Substitutions in a minibinder against a DUF4242 domain-containing protein

A tyrosine on a loop stands out at this site, which otherwise consists largely of beta strands carrying a methionine, a second tyrosine and several alanines. The target was a DUF4242 domain-containing protein from Planctomycetota, and the binder was an 89-residue minibinder. All structures and binding effects here were inferred by computation, not observed in experiments.

Target sequence: MNIRYKDYDLDAAPAKSYGKDEWMTSVHINKLSADGYKTKAFYCKETFDTKEEAEEHTMTLGKQIVDGEHPDFKIDF

Starting binder: MIIKLYIHQLPDGDSLVDARFYDNPNDKEPKEAFLFFVPYSKEDVLKIVKESKDAKDFVKKILKIAKKAGPKNIPKDESGSEIVEVTLQ

The first variant changed leucine 35 to alanine and isoleucine 74 to leucine, and was predicted to bind better. On binder strand 3, Leu35 had rested against target Ala15 and Met24, whereas Ala35 made backbone hydrogen bonds with target Lys16 and Tyr18. The smaller side chain may have let the backbones approach. Binder loop residue 74 moved from target Met24 to Tyr43 and Lys45. Neither substitution was tested alone, and both passed into the current lead.

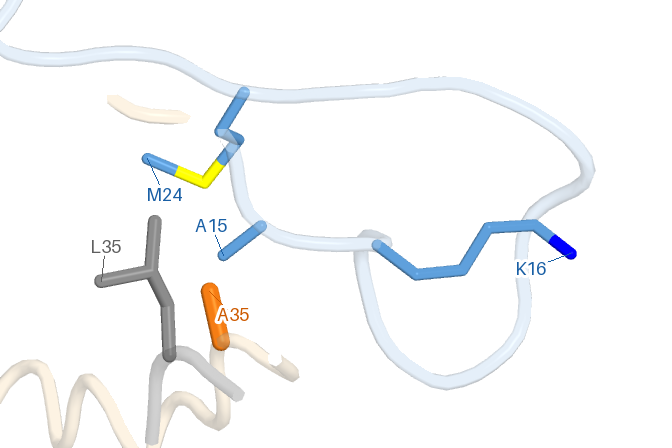
Leucine 35 to alanine near target Ala15, Lys16 and Met24, with the old side chain gray, the new one orange and target residues blue. The close-ups each come from a single predicted structure, whose polar contacts are dashed; the text counts only contacts that most of the models share.

Changing alanine 35 to valine along with phenylalanine 36 to tryptophan was disfavored by the calculation. Binder Val35 reached target Ala15 and Met24 but lost the backbone bond to Tyr18, while binder Trp36 lay against that tyrosine as phenylalanine had. The binder also shifted, suggesting that the extra bulk on strand 3 fitted poorly.

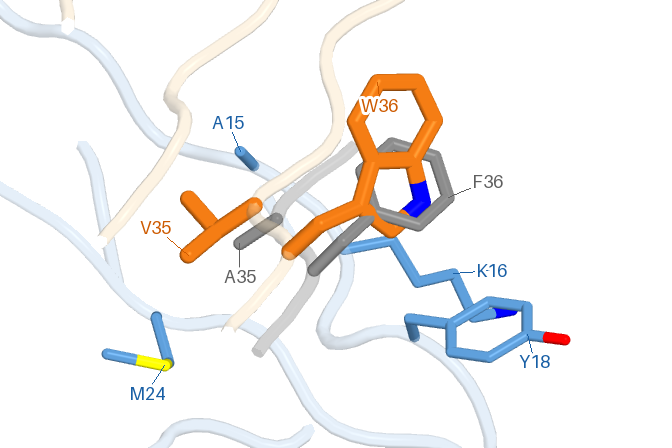
Alanine 35 to valine and phenylalanine 36 to tryptophan, with target Ala15, Lys16, Tyr18 and Met24.

Phenylalanine 36 to glutamate, paired with lysine 72 to glutamate, was expected to reduce affinity. Binder Glu36 still touched target Tyr18 and hydrogen-bonded to its backbone, while loop residue 72 lost its faint contact with target Ser17 and Lys20. The binder moved, and its Ala33 lost a backbone bond to target Lys16. A carboxylate was probably a poorer neighbor for the tyrosine ring, though either substitution could have been responsible.

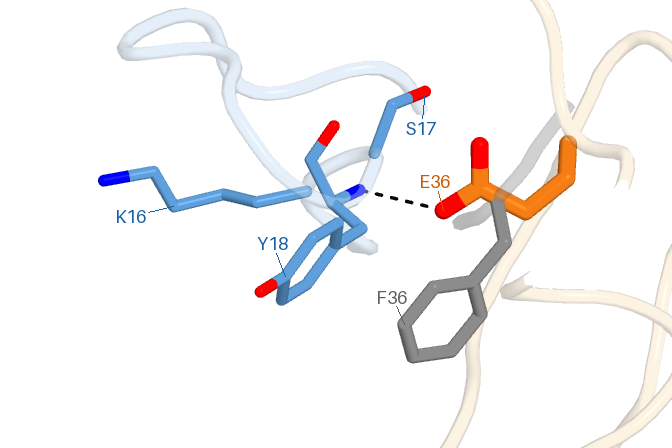
Phenylalanine 36 to glutamate, with target Lys16, Ser17 and Tyr18.

With glutamate 29 changed to isoleucine and leucine 74 to isoleucine, the binder was predicted to bind far worse. Its loop residue 29 lost a hydrogen bond to the backbone of target Met1, which a hydrocarbon side chain cannot make. Binder Ile74 kept target Tyr43 but traded Lys45 for Met24, and binder Asp77 let go of target Lys45 and Phe73. The cost could not be divided between the substitutions.

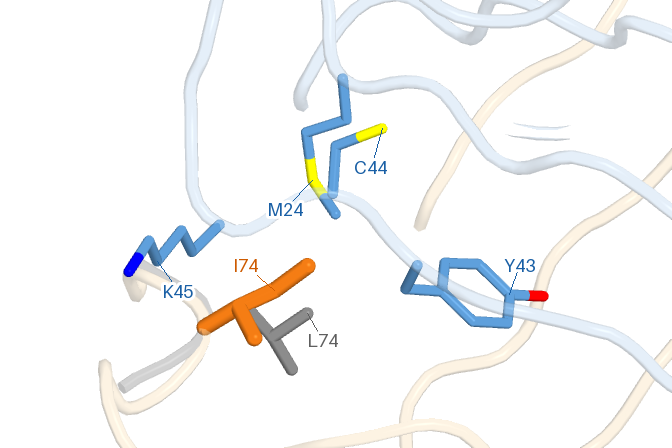
Leucine 74 to isoleucine, with target Met24, Tyr43, Cys44 and Lys45.

The calculation disfavored glutamate 78 to asparagine. On binder strand 4, Glu78 had paired backbone to backbone with target Tyr43, but Asn78 only grazed Tyr43 and Phe73. The adjacent binder Asp77 also lost its bond to target Lys45. Asparagine is a poor strand former, which may explain how a side-chain change undid a backbone interaction.

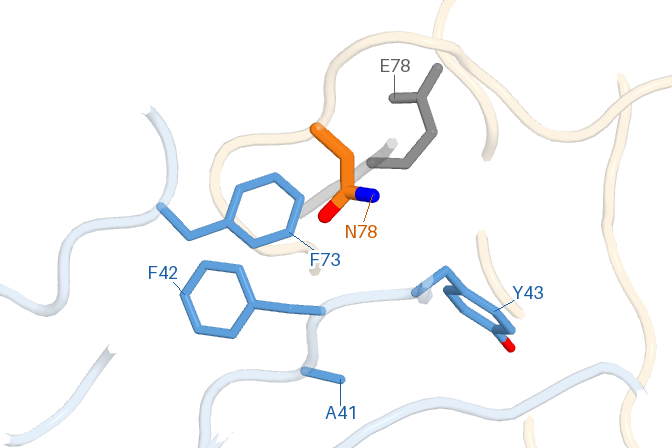
Glutamate 78 to asparagine, with target Ala41, Phe42, Tyr43 and Phe73.

Leucine 16 to glutamate gave a variant predicted to bind worse. From binder strand 2, Leu16 had touched both Met24 and Tyr43 of the target. Glutamate stayed against Tyr43 and hydrogen-bonded to it, but gave up Met24. The new bond apparently did not repay the cost of putting a charge on a largely nonpolar patch.

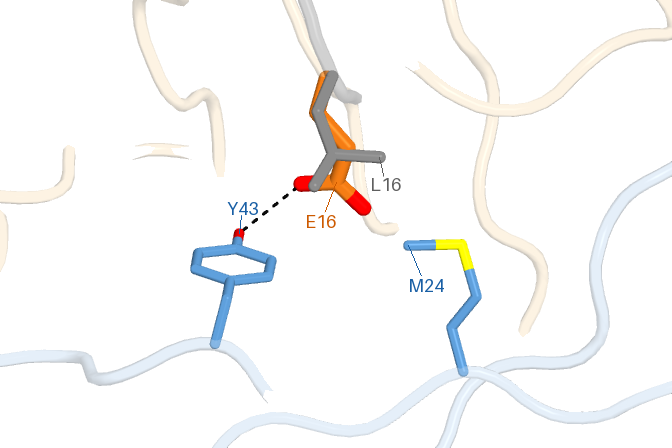
Leucine 16 to glutamate, with target Met24 and Tyr43.

At the same position, leucine 16 to tyrosine was expected to reduce affinity. The ring kept contact with target Met24 and Tyr43, but binder Asn73 and Asp77 lost their hydrogen bonds to target Lys20 and Lys45, respectively. The larger residue may have disturbed that binder loop, despite a new salt bridge from binder Lys76 to target Asp72.

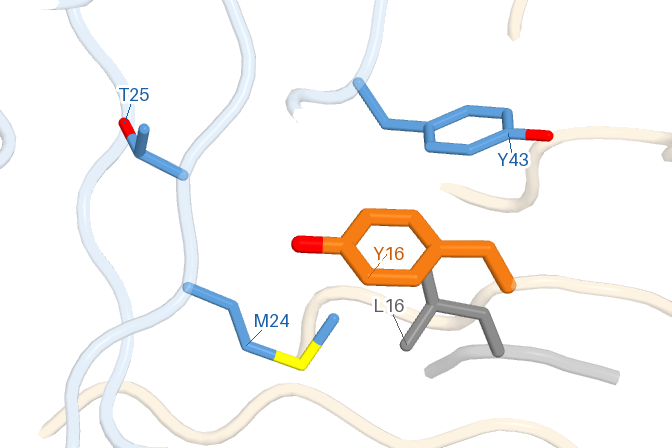
Leucine 16 to tyrosine, with target Met24, Thr25 and Tyr43.

A variant combining alanine 35 to isoleucine with phenylalanine 37 to isoleucine, both on strand 3, was disfavored by the calculation. Binder Ile35 kept its backbone bonds and added contact with target Ala15, Met24 and Tyr43. However, binder Ile37 lost the phenylalanine's contact with Met24, and binder Leu16 left that methionine too. Bulk at 35 may have displaced its neighbors, or the missing ring may have mattered more.

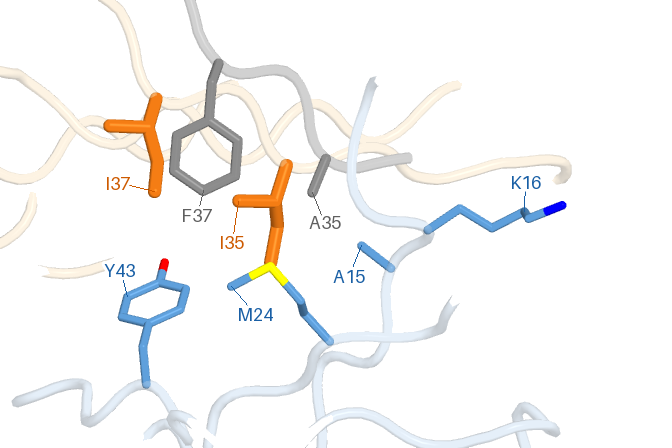
Alanine 35 to isoleucine and phenylalanine 37 to isoleucine, with target Ala15, Lys16, Met24 and Tyr43.

Leucine 63 to phenylalanine left predicted binding about the same. Both side chains reached from binder helix 2 to target Tyr18, so an aromatic ring seemed to offer no advantage over an aliphatic surface there. The current lead kept leucine.

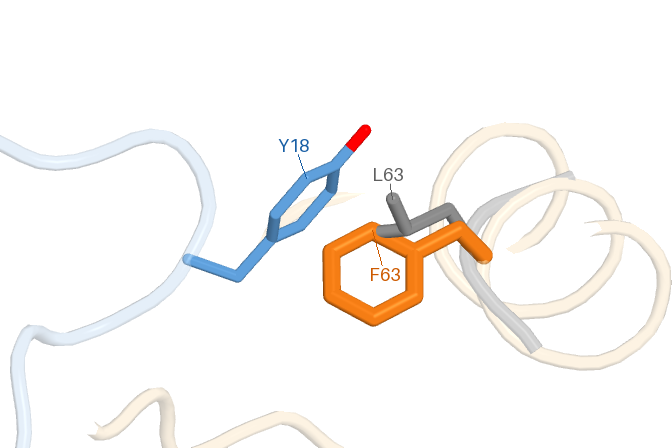
Leucine 63 to phenylalanine, with target Tyr18.

Changing glutamate 78 to methionine made little difference to expected affinity. Binder Met78 preserved the backbone pairing with target Tyr43 and also leaned against that residue, while binder Phe37 lost touch with target Met24. The position evidently did not require a negative charge, but the substitution was not carried forward.

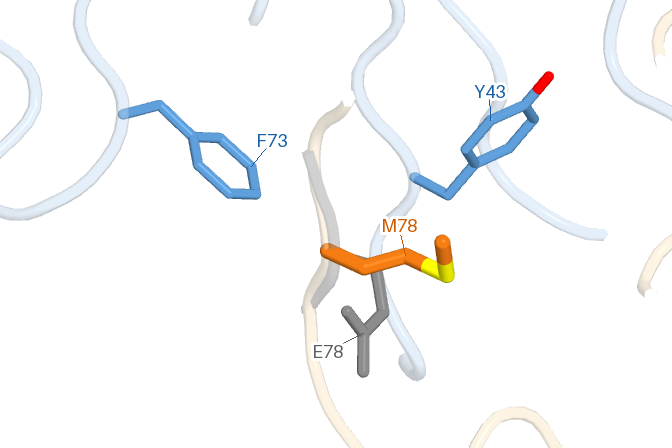
Glutamate 78 to methionine, with target Tyr43 and Phe73.

The lysine 67 to leucine variant was predicted to bind worse. Either residue on binder helix 2 contacted target Tyr18, but with leucine, binder Ala66 lost Tyr18 and binder Pro71 lost target Lys20. Lysine's flexible chain can lie along an aromatic ring, and a branched replacement may have fitted less easily.

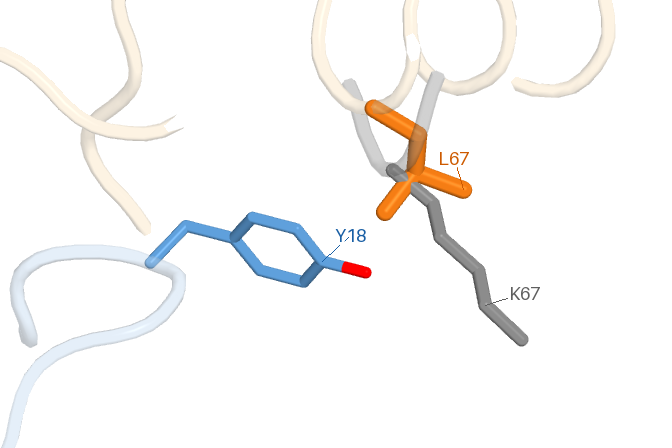
Lysine 67 to leucine, with target Tyr18.

Leucine 16 to phenylalanine was expected to reduce affinity sharply. Target Met24 and Tyr43 remained in contact, yet binder Pro71 and Asn73 came away from target Lys20, and binder Asp77 lost its bond to target Lys45. Alongside the glutamate and tyrosine results, this suggested a need for a nonpolar residue of moderate size. The contacts did not explain why phenylalanine cost more than tyrosine.

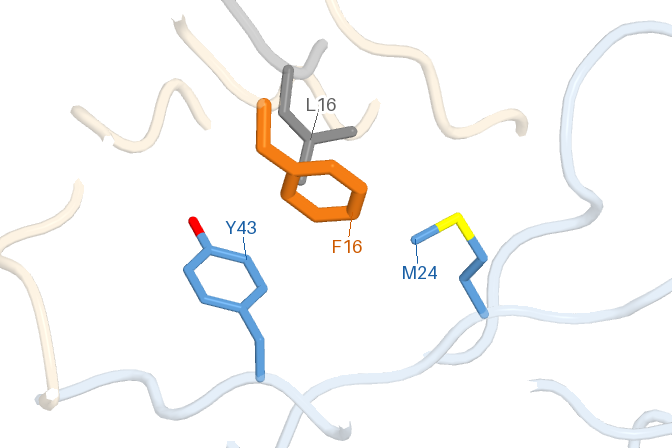
Leucine 16 to phenylalanine, with target Met24 and Tyr43.

Phenylalanine 36 to valine was disfavored by the calculation. Binder Val36 still met target Tyr18, although the neighboring binder Phe34 lost contact with target Lys16. This single substitution supported a preference for phenylalanine that the paired tryptophan and glutamate variants had only suggested. A flat, uncharged ring of that size may best match the tyrosine.

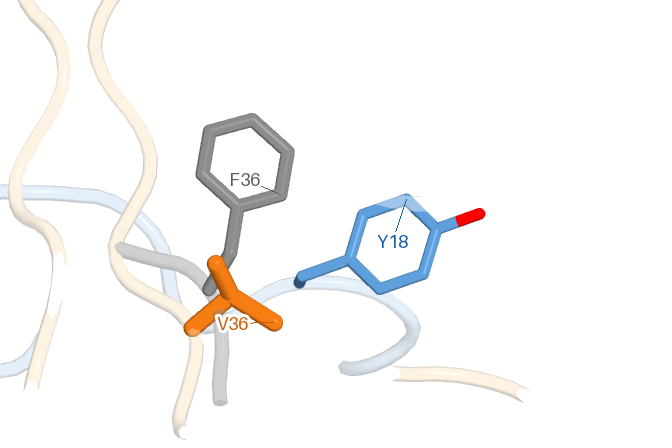
Phenylalanine 36 to valine, with target Tyr18.

After a change of glutamate 78 to arginine, the binder was predicted to bind worse. Its Arg78 hydrogen-bonded to the backbone of target Tyr43, but the pairing between the two backbones was gone. Arginine also settled against target Lys45, which binder Leu74 and Asp77 released. At this position, the outcomes seemed to follow the backbone pairing, retained by methionine and lost by asparagine and arginine.

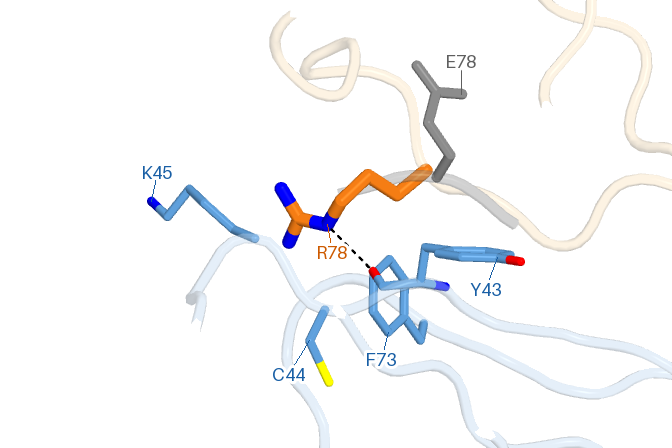
Glutamate 78 to arginine, with target Tyr43, Cys44, Lys45 and Phe73.

The calculation disfavored proline 71 to leucine. In the binder loop, proline had sat against target Lys20, whereas leucine reached target Met24 and Thr47. Binder Asn73 and Asp77 lost their hydrogen bonds to target Lys20 and Lys45. Proline restricts the backbone and may have held the loop in a shape that supported those bonds.

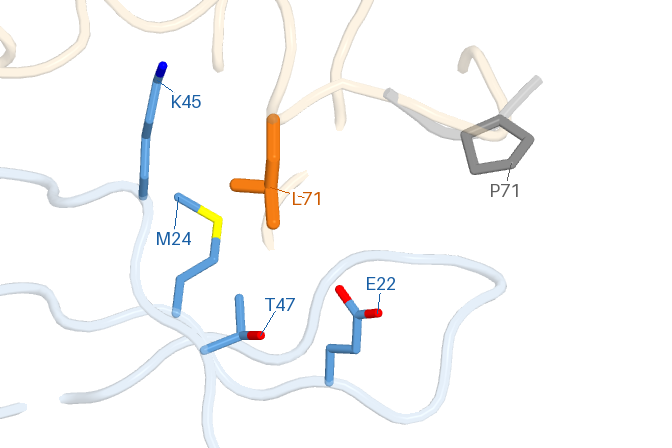
Proline 71 to leucine, with the old binder overlaid on the new pose beside target Glu22, Met24, Lys45 and Thr47.

Phenylalanine 34 to isoleucine was expected to enhance affinity, and this variant became the current lead. On binder strand 3, Phe34 had lain against target Lys16, while Ile34 only brushed Ala15 and Lys16. Elsewhere, binder Arg20 gained a hydrogen bond to the backbone of target Pro14, and the backbone of binder Lys72 bonded to target Lys20. With less direct contact at 34, the benefit was probably indirect, perhaps through isoleucine's preference for strands.

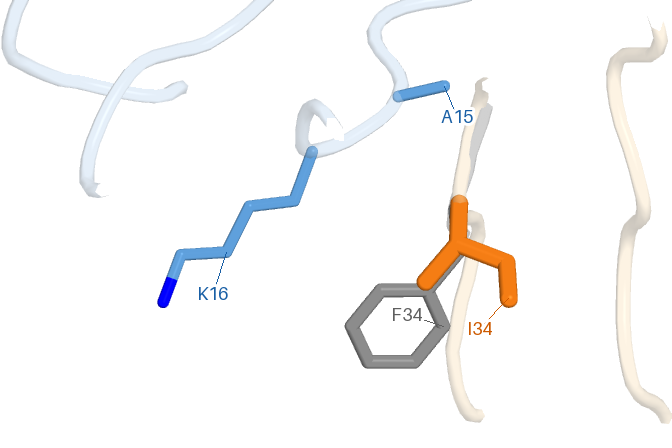
Phenylalanine 34 to isoleucine, with target Ala15 and Lys16.

On that background, the asparagine 73 to tryptophan variant was predicted to bind worse. The binder loop's asparagine had hydrogen-bonded to target Lys20, but tryptophan found no lasting partner, and binder Lys72 lost its bond to the same lysine. A small polar residue seemed to suit this spot, and a new salt bridge between binder Glu82 and target Lys40 did not compensate.

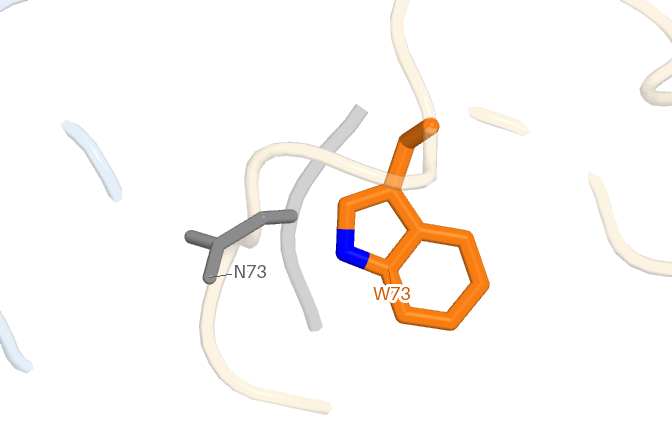
Asparagine 73 to tryptophan, with the old binder overlaid on the new pose and no target residue near enough to draw.

Histidine 8 to leucine was favored by the calculation and joined the current lead. Both residues, on binder strand 1, touched target Tyr43, and the only change elsewhere was a lost hydrogen bond from binder Arg20 to the backbone of target Ala13. The contacts therefore did not explain the gain. Leucine may simply be easier to bury against a ring than histidine, whose nitrogens need polar partners.

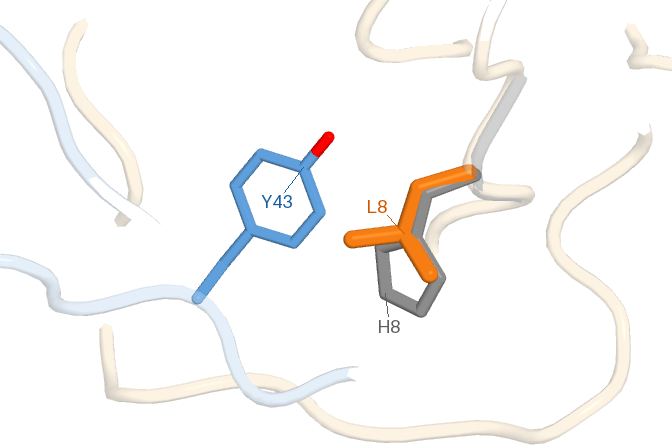
Histidine 8 to leucine, with target Tyr43.

Isoleucine 34 to asparagine was expected to reduce affinity. Both binder residues made only glancing contact with target Ala15 and Lys16, and binder Ala66 and Pro71 actually gained contacts along the target's Tyr18 loop. Strand preference offered a plausible explanation, since isoleucine suits strands very well, phenylalanine somewhat less and asparagine poorly.

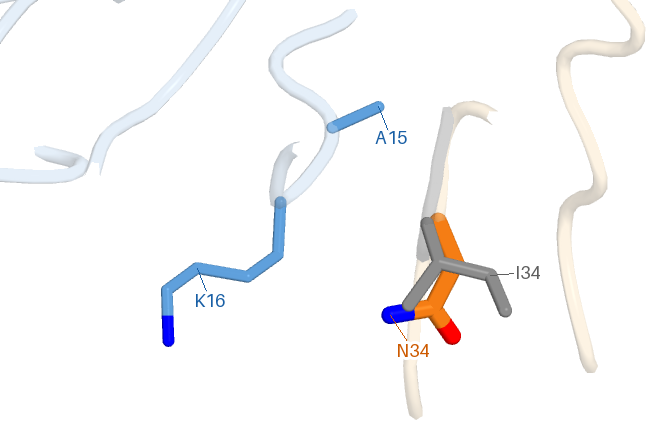
Isoleucine 34 to asparagine, with target Ala15 and Lys16.

The best design overall carried histidine 8 to leucine, phenylalanine 34 to isoleucine, leucine 35 to alanine and isoleucine 74 to leucine. It was predicted to bind far better than the starting binder, and its interface was modelled with confidence.

Final binder: MIIKLYILQLPDGDSLVDARFYDNPNDKEPKEAIAFFVPYSKEDVLKIVKESKDAKDFVKKILKIAKKAGPKNLPKDESGSEIVEVTLQ

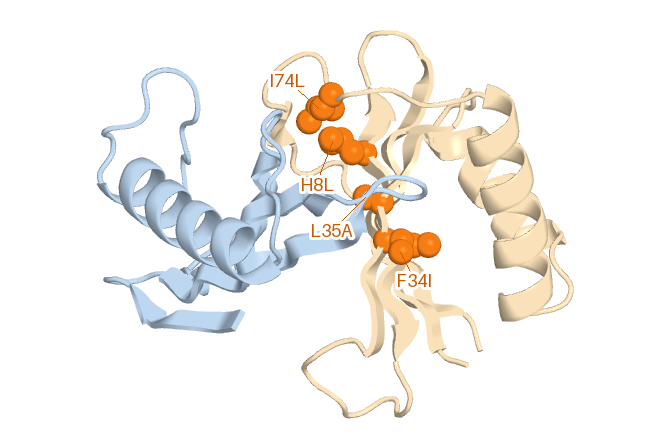
The whole final complex, with the target pale blue, the binder pale orange and side chains that differ from the start as orange spheres.

Against this target, the predictions favored a binder that paired its backbone with both sides of the site. Binder Ala33 and Ala35 bonded to the target stretch from Lys16 to Tyr18, while binder Glu78 and Gly80 bonded to target Tyr43 and Ala41. The preferred supporting residues were a strand-forming isoleucine at 34, glutamate or methionine at 78, and a small alanine at 35, although that position was never changed alone.

Around those pairings, the predictions favored nonpolar side chains of matched size. Binder leucines 8, 16 and 74 gathered around target Tyr43, binder Leu16 and Phe37 covered target Met24, and binder Phe36 joined leucine or phenylalanine at 63 against target Tyr18. They also favored keeping binder Lys67, Pro71 and Asn73, and the loss of the bond from binder Asp77 to the backbone of target Lys45 repeatedly accompanied weaker predicted binding. The binder choices to avoid, by these calculations, were aromatic or acidic residues at 16, valine at 36, asparagine at 34 or 78, arginine at 78, and added bulk that gained a local contact at the expense of backbone pairing or the loop's hydrogen bonds.